Scientist: The target is a VOC family protein from Gammaproteobacteria: MSVTSGVQHIGLSVSNLEESAEFFIKVLGWEEIKRREDYPAIFVKDDALTITLWKTQTEEPVKFDRKLNIGLHHLALRVKSKEALFQLVDVLKANKIEIEFEPTLIREGPSMHMMCYEPSGIRIEFYYPG

The starting antibody Fv, numbered sequentially along each chain, is: VH: QVQLQESGPGLVKPSETLSLTCTVSGFSPHPSADHWVRQAPGKGLEWLGVIYFSRSTIYNTPFTSRLTISVDTSKNQFSLKLSSVTAADTAVYYCARSENAVIVHWGQGTLVTVSS VL: EIVLTQSPDFQSVTPKEKVTITCRASQSVKDDLHWYQQKPDQSPKLLIKHASELVSGIPSRFSGSGSGTDFTLTINSLEAEDAATYYCQQDLYVLLTFGQGTKLEIK

In silico complex, binder last:
């Protein structure tokens, strides 16, 4: 029996705080629930997950690099249907989000996924489990 | 409230391209995708393929080399082109729309006959 | 390819009887199995979605059950207007497939 019960929240360091927050709020339809002016930071949520976005404390931050930096390789967010996954492609393109690859099968399926980079360069996966 | 209507020629010669258009009216508040399904006389339903909002398509395996599904958003239409047809492609062709992955809206169907 | 096999192919039925149609999938489709009714010269109409969820406006004499590979459509007290062909269909996988159909006729 595990002593933990899921994820309470995920904190991300972002170079472009307002743009990264708008990615979750305007592009993904998440809700802003809190803002700290002093760090600064913006907290956002969907029905299941809270993400806390914290501005990097330098104007020359170390870039996100899944191959060189210890830390996050990607963040996977679940989507509810194949249609929602394909619809995200249009929404992401309309908002000029860099797409690494569009929806494709994981092995023989039924799972599908896609990958993009949010405005601060963090790698985000959208995952349809089937 | 969503309505679909097929249009196009009812007779196509062998080896030519079958071309159909589906006009969509009405509002769907759900994520949706557009499909073509056919039914040969006296036979069952055969799914041909789908086009998503992203313009990505998935085609049923036997049709991957002959089938093109496309969309014209300015006219609220999507289209079927099936090349190199034979008598085996004679069928009633339905356009359909899925909402949240489930096909819920169907056109009335149009018979296409492939005959020399 | 996911093959859906319906049984029976054809059944001659009497009004008021209980009718059962089965659909077997070649591998699990979870509950992503739907039932359609097609009357002669008409388009298919969705009856049941997700194995057992009755679609709004469909008479309560229709019901669906099952999960995984074995599914059943039941018409509890058949009416004359239920003479039609019935199809199961799965959409768990990206290549959608239909069963071969079950035709019901009134005696």
């Amino acid at each position: 029996m595990s002593v933990t019960s899921g994820v309470q929240h995920i904190g991300l360091s972002v170079s472009n705080l307002e743009e990264s927050a708008e990615f979750f709020i305007k592009v993904l339809g998440w809700e802003e629930i809190k803002r700290r002016e002093d760090y600064p930071a913006i907290f956002v949520k969907d029905d299941a997950l809270t993400i806390t976005l914290w501005k990097t404390q330098t104007e020359e931050p170390v870039k996100f690099d899944r191959k060189l930096n210890i830390g996050l390789h990607h963040l996977a967010l679940r989507v509810k249907s194949k249609e929602a996954l394909f619809q995200l492609v249009d929404v992401l393109k309309a908002n000029k989000i860099e797409i690494e690859f569009e929806p494709t099968l994981i092995r023989e399926g039924p799972s599908m996924h896609m990958m993009c980079y949010e405005p601060s360069g963090i790698r985000i996966e959208f995952y349809y489990p089937g | 409230q969503v309505q679909l209507q097929e249009s196009g020629p009812g007779l196509v010669k062998p080896s030519e391209t079958l071309s159909l258009t589906c006009t969509v009216s009405g509002f769907s508040p759900h994520p949706s995708a557009d499909h073509w399904v056919r039914q040969a006389p006296g036979k069952g339903l055969e799914w041909l393929g789908v086009i998503y909002f992203s313009r990505s398509t998935i085609y049923n395996t036997p049709f991957t080399s002959r089938l093109t599904i496309s969309v014209d958003t300015s006219k609220n239409q999507f289209s079927l082109k099936l090349s190199s047809v034979t008598a085996a492609d004679t069928a009633v062709y339905y356009c359909a729309r899925s909402e949240n992955a489930v096909i819920v809206h169907w056109g009335q169907g149009t018979l296409v006959t492939v005959s020399s | 390819e996911i093959v859906l096999t319906q049984s029976p192919d054809f059944q001659s039925v009497t009004p008021k009887e209980k009718v059962t149609i089965t659909c077997r999938a070649s591998q699990s489709v979870k509950d992503d199995l739907h039932w359609y009714q097609q009357k002669p010269d008409q388009s298919p109409k969705l009856l049941i979605k997700h194995a057992s969820e009755l679609v709004s406006g469909i008479p309560s004499r229709f019901s669906g059950s099952g999960s995984g590979t074995d599914f059943t459509l039941t018409i509890n007290s058949l009416e004359a207007e239920d003479a039609a062909t019935y199809y199961c269909q799965q959409d768990l996988y990206v290549l959608l497939t239909f069963g071969q159909g079950t035709k019901l006729e009134i005696k």

All structures and binding effects here are computed predictions rather than measurements.

What do VH p.Phe53His and p.Ser56Trp do?

Colleague: They are expected to hurt badly. In the parent, VH Phe53 rests against target Gln87 and Asp90, and VH Ser56 against target Phe86. The candidate has no reliable placement. Tryptophan may crowd Phe86, but the two effects cannot be separated.

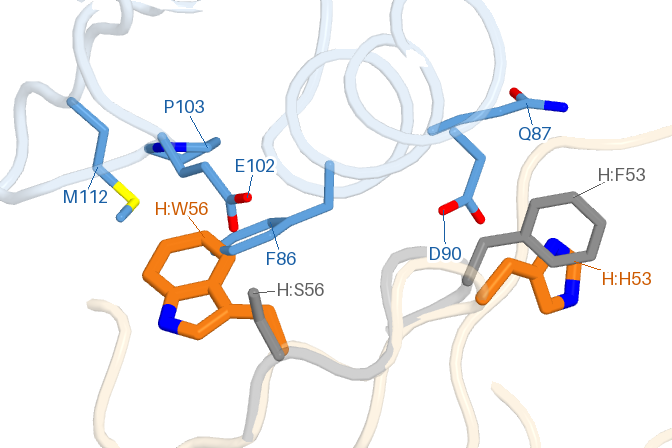
VH p.Phe53His and p.Ser56Trp are overlaid on the parent's pose near target Phe86, Gln87 and Asp90, with old side chains gray, new ones orange and the target blue. Here and below, any dashes link polar atoms that lie close in one sampled model; the text counts only contacts that most of the models share.

Scientist: And VH p.Ser32Lys with p.Ser54Leu?

Colleague: The modelled interaction gets much weaker. VH Ser32 only grazes target Glu83, but VH Ser54 nestles against target Phe86 and Val89, its backbone hydrogen-bonding to Asp90. Leucine may not fit there, though no dependable pose emerges to confirm that.

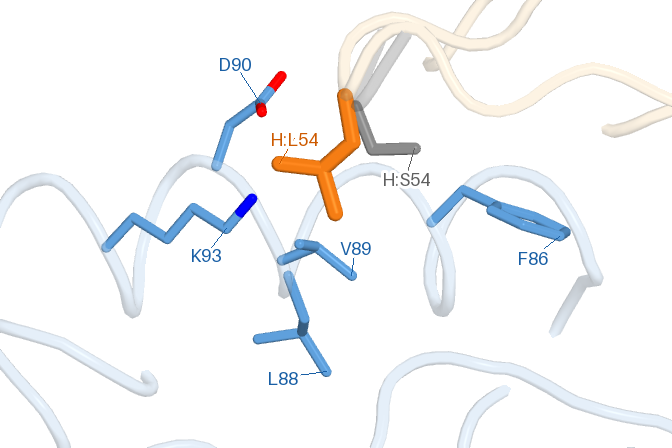
VH p.Ser54Leu is overlaid on the parent's pose beside target Phe86, Val89 and Asp90.

Scientist: What about VH p.Phe53Ser with p.Ile58Tyr?

Colleague: That is expected to help, and it becomes the parent. VH Ser53 trades phenylalanine's packing for a hydrogen bond to target Asp90, a natural partner for a hydroxyl. VH Tyr58 reaches target Phe86, whereas isoleucine had no lasting contact. VL Lys30 also gains packing and a backbone hydrogen bond at target Gly130. Either swap could be responsible.

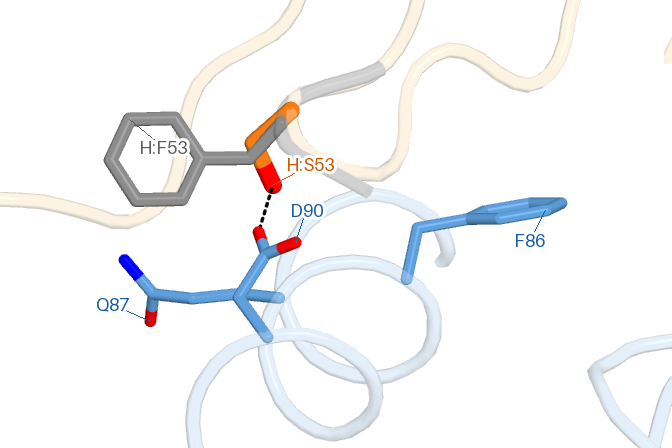
VH p.Phe53Ser is shown with target Phe86, Gln87 and Asp90.

Scientist: How do VH p.Ala33Asn and p.Ala101Tyr fare?

Colleague: They are expected to hurt greatly. Both alanines meet target Glu83, VH Ala33 by packing and VH Ala101 through a backbone hydrogen bond. Larger side chains may crowd this spot, but the candidate cannot be placed with confidence.

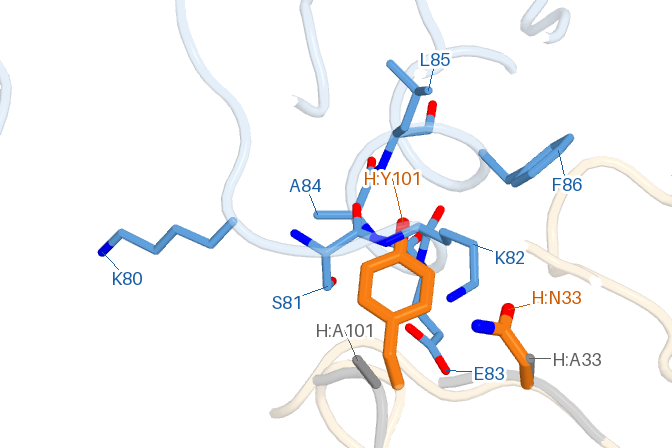
VH p.Ala33Asn and p.Ala101Tyr are overlaid on the parent's pose around target Lys82 and Glu83.

Scientist: And VH p.Ala33Asn paired with p.Ser56Met?

Colleague: Again the modelled interaction gets far weaker, with no trustworthy pose. VH Asn33 is common to both candidates, which makes it a suspect, but methionine could also be too large where VH Ser56 meets target Phe86.

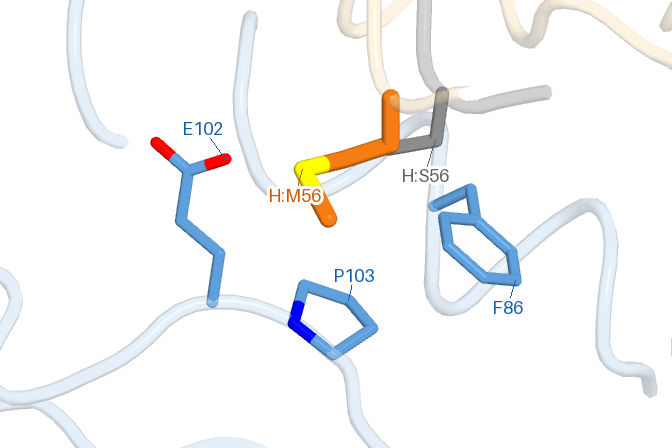
VH p.Ser56Met is shown near target Phe86, Glu102 and Pro103.

Scientist: What happens with VH p.Ser32Thr and VL p.Asp32His?

Colleague: The modelled interaction gets stronger, and both swaps are carried forward. VH Thr32 grazes target Glu83 just as serine did. VL His32 removes a negative charge and brushes target Gly130 as well as Tyr128. Such faint contacts do not explain the gain.

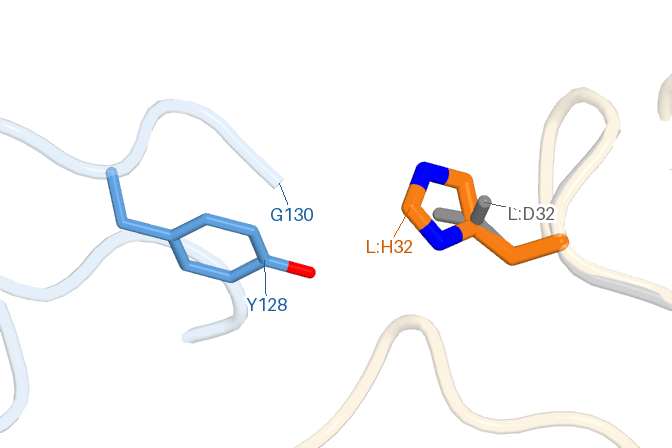
VL p.Asp32His is shown beside target Tyr128 and Gly130.

Scientist: How about VH p.Tyr58Ala with p.Asn100Asp?

Colleague: This pair is expected to hurt. VH Ala58 cannot reach target Phe86, while VH Asp100, like asparagine, only skims target Ser81 and Glu83. Several VL contacts shift too. Lost aromatic packing is a plausible cause, as is the added acid near Glu83.

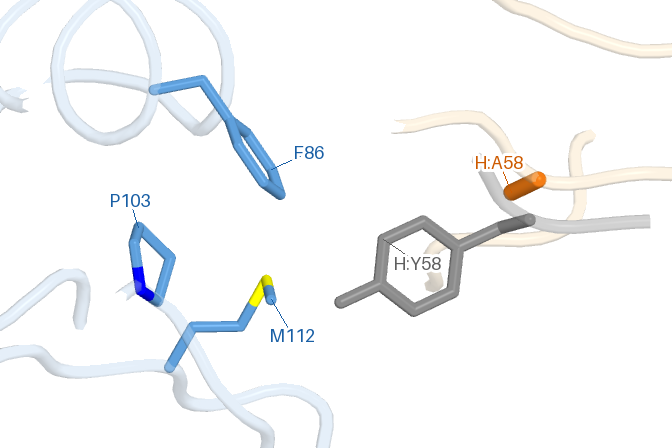
VH p.Tyr58Ala is shown with target Phe86, Pro103 and Met112.

Scientist: And VH p.Asn100Glu with VL p.Tyr93Leu?

Colleague: The modelled interaction gets weaker. VL Tyr93 lies against target Gly109 and Pro110; leucine keeps only Pro110, adding a backbone hydrogen bond to target Lys82. VL His32 replaces VL Lys30 at target Gly130, and VL Val94 leaves target Lys82. VH Glu100 remains peripheral but again puts an acid near target Glu83, so either swap may contribute.

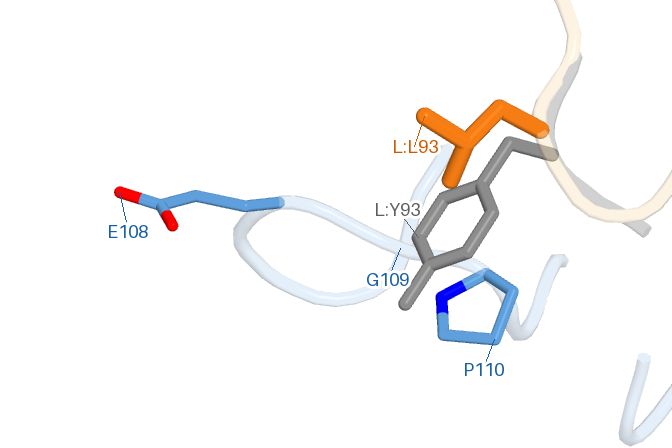
VL p.Tyr93Leu is shown along target Glu108, Gly109 and Pro110.

Scientist: What do VH p.Asp34Pro and p.Tyr52Phe give?

Colleague: They are expected to hurt, for reasons the contacts leave open. VH Phe52 covers target Lys82, Glu83 and Phe86 as tyrosine did, and VH position 34 has no consistent target contact either way. Proline might distort the loop, or the hydroxyl might matter.

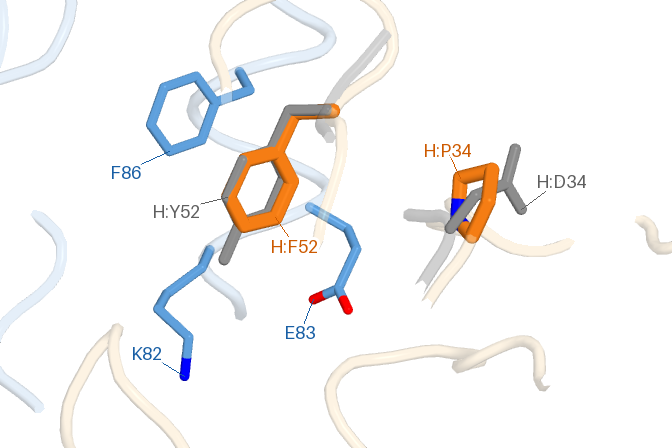
VH p.Asp34Pro and p.Tyr52Phe are shown with target Lys82, Glu83 and Phe86.

Scientist: And VH p.Ala101Asp alone?

Colleague: The modelled interaction gets much stronger, making this the parent. In the third VH loop, Asp101 keeps alanine's backbone hydrogen bond to target Glu83. It adds packing on target Ser81 and Lys82, a salt bridge to Lys82, and hydrogen bonds to the backbone of Lys82 and Glu83. Those two residues begin a helix, where exposed backbone NH groups suit a carboxylate. That capping and the salt bridge probably outweigh repulsion from nearby Glu83. VH Asn100 also gains a backbone hydrogen bond to target Glu83, and VL Val94 reaches target Met112.

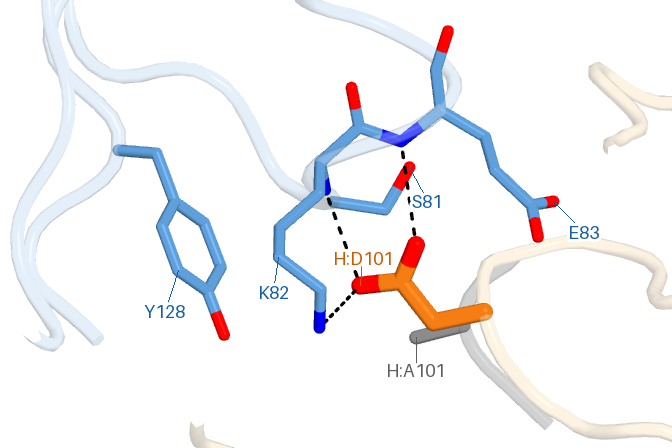
VH p.Ala101Asp is shown with target Ser81, Lys82, Glu83 and Tyr128.

Scientist: What about VH p.Ser98Lys with p.Asp101Trp?

Colleague: They are expected to hurt severely. VH Ser98's hydrogen bond to target Glu83 disappears along with the aspartate's network, and the antibody sits elsewhere. There VH Lys98 forms a salt bridge with target Glu22, close to like-charged Lys26, and VH Trp101 lies against target Ala21, Glu22, Ile25 and Ile42. These contacts apparently cannot compensate.

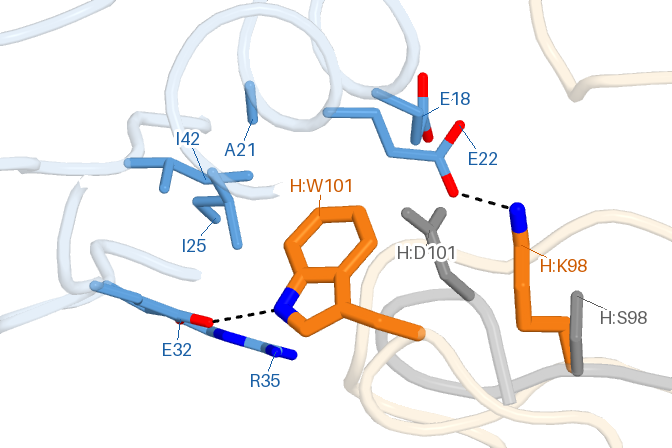
VH p.Ser98Lys and p.Asp101Trp are shown near target Glu22, Ile25 and Ile42, with the parent overlaid on the candidate's pose.

Scientist: And VH p.Asp101Thr with VL p.Leu92Asn?

Colleague: The modelled interaction gets much weaker. VH Thr101 retains packing on target Ser81 and its own backbone bond to Glu83, but loses the salt bridge and helix cap. VL Asn92 keeps target Pro110 while giving up leucine's Gly130 packing and backbone hydrogen bond to Tyr128. Both losses may count.

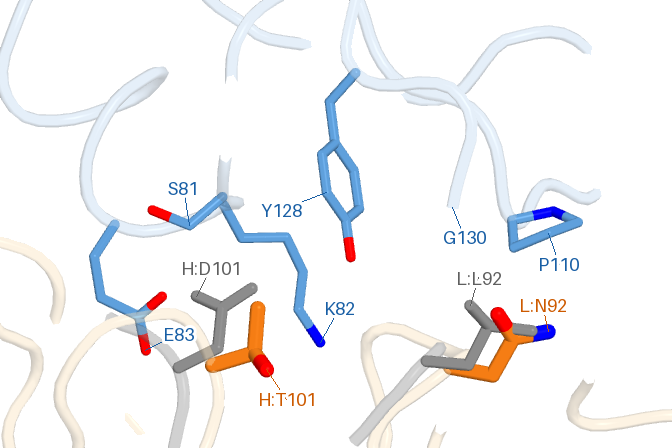
VH p.Asp101Thr and VL p.Leu92Asn are shown with target Lys82, Glu83, Pro110 and Tyr128.

Scientist: What does VL p.Val94Ile do?

Colleague: It is expected to make little difference, so the parent keeps valine. Isoleucine still touches target Lys82 and exchanges Met112 for Leu105, seemingly an even hydrophobic trade.

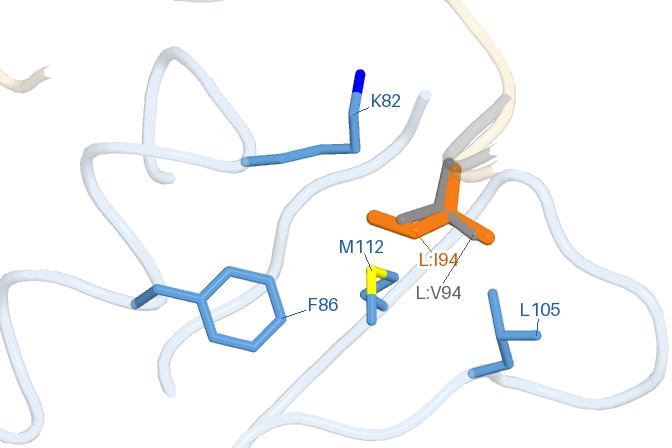
VL p.Val94Ile is shown among target Lys82, Leu105 and Met112.

Scientist: How do VL p.Val55Leu and p.Leu92Tyr fare?

Colleague: The modelled interaction gets weaker. Neither residue at VL position 55 steadily touches the target. VL Tyr92 still meets target Pro110 and Gly130 but loses the backbone bond to Tyr128, possibly because its ring shifts the loop. VL Lys30 also loses its packing on target Gly130, while VL Val94 gains target Leu105.

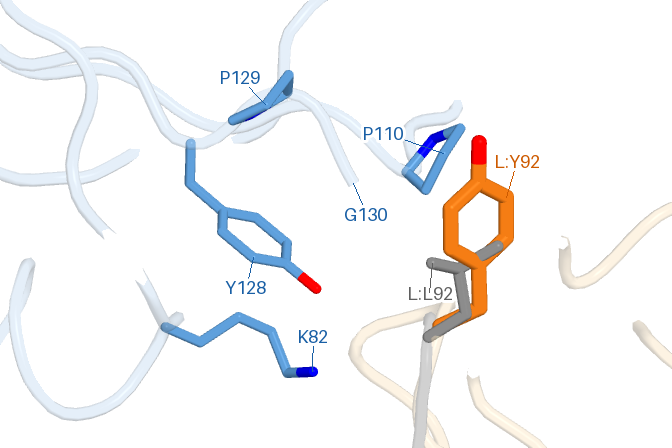
VL p.Leu92Tyr is shown with target Pro110, Tyr128 and Gly130.

Scientist: And VH p.Ala33Ser with VL p.Leu92Gly?

Colleague: Together they are expected to hurt. VH Ser33 adds a hydrogen bond to target Glu83, but VL Gly92 keeps just a glancing contact with target Pro110. VH Asp101 picks up target Tyr128 while losing part of its hold on Lys82 and Glu83. The missing leucine may cost more than the new bonds return.

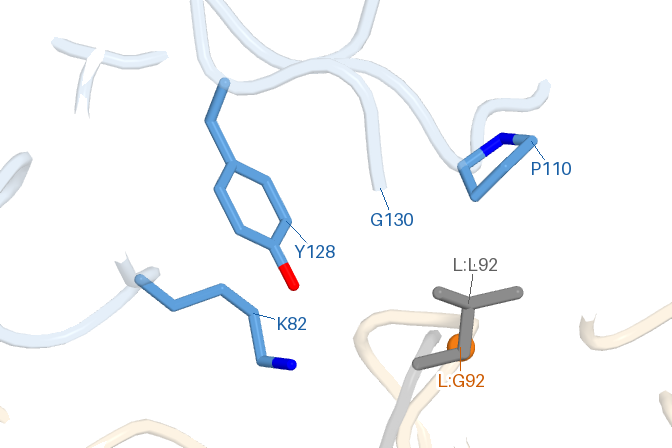
VL p.Leu92Gly is shown with target Lys82, Pro110, Tyr128 and Gly130.

Scientist: Which design comes out best overall?

Colleague: The one carrying VH p.Ser32Thr, p.Phe53Ser, p.Ile58Tyr and p.Ala101Asp, plus VL p.Asp32His. Its modelled interaction is far stronger than the start's, and its pose is confidently predicted: VH: QVQLQESGPGLVKPSETLSLTCTVSGFSPHPTADHWVRQAPGKGLEWLGVIYSSRSTYYNTPFTSRLTISVDTSKNQFSLKLSSVTAADTAVYYCARSENDVIVHWGQGTLVTVSS VL: EIVLTQSPDFQSVTPKEKVTITCRASQSVKDHLHWYQQKPDQSPKLLIKHASELVSGIPSRFSGSGSGTDFTLTINSLEAEDAATYYCQQDLYVLLTFGQGTKLEIK

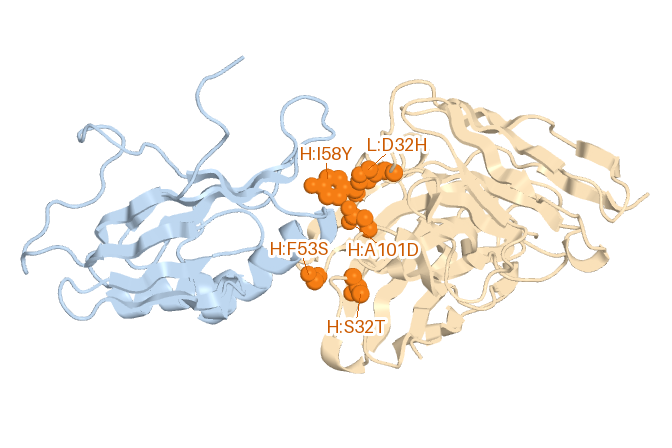
The whole final complex shows the target in pale blue, the antibody in pale orange and the changed side chains as orange spheres.

Scientist: So what does this target want from a binder?

Colleague: The predictions most clearly favor aspartate at VH position 101, meeting the helix start at target Lys82 and Glu83. They also favor small VH Ala33 and Ser98 beside target Glu83, aromatic VH Tyr52 and Tyr58 on target Phe86, and VH serines 53, 54 and 56 along that helix. Medium-sized hydrophobic side chains suit VL: Leu92 against target Pro110 and Gly130, and valine or isoleucine at position 94.

They argue against bulk at VH positions 33, 54, 56, 98 and 101, acids at VH position 100, and replacing VL Leu92, although these cautions all rest on paired swaps.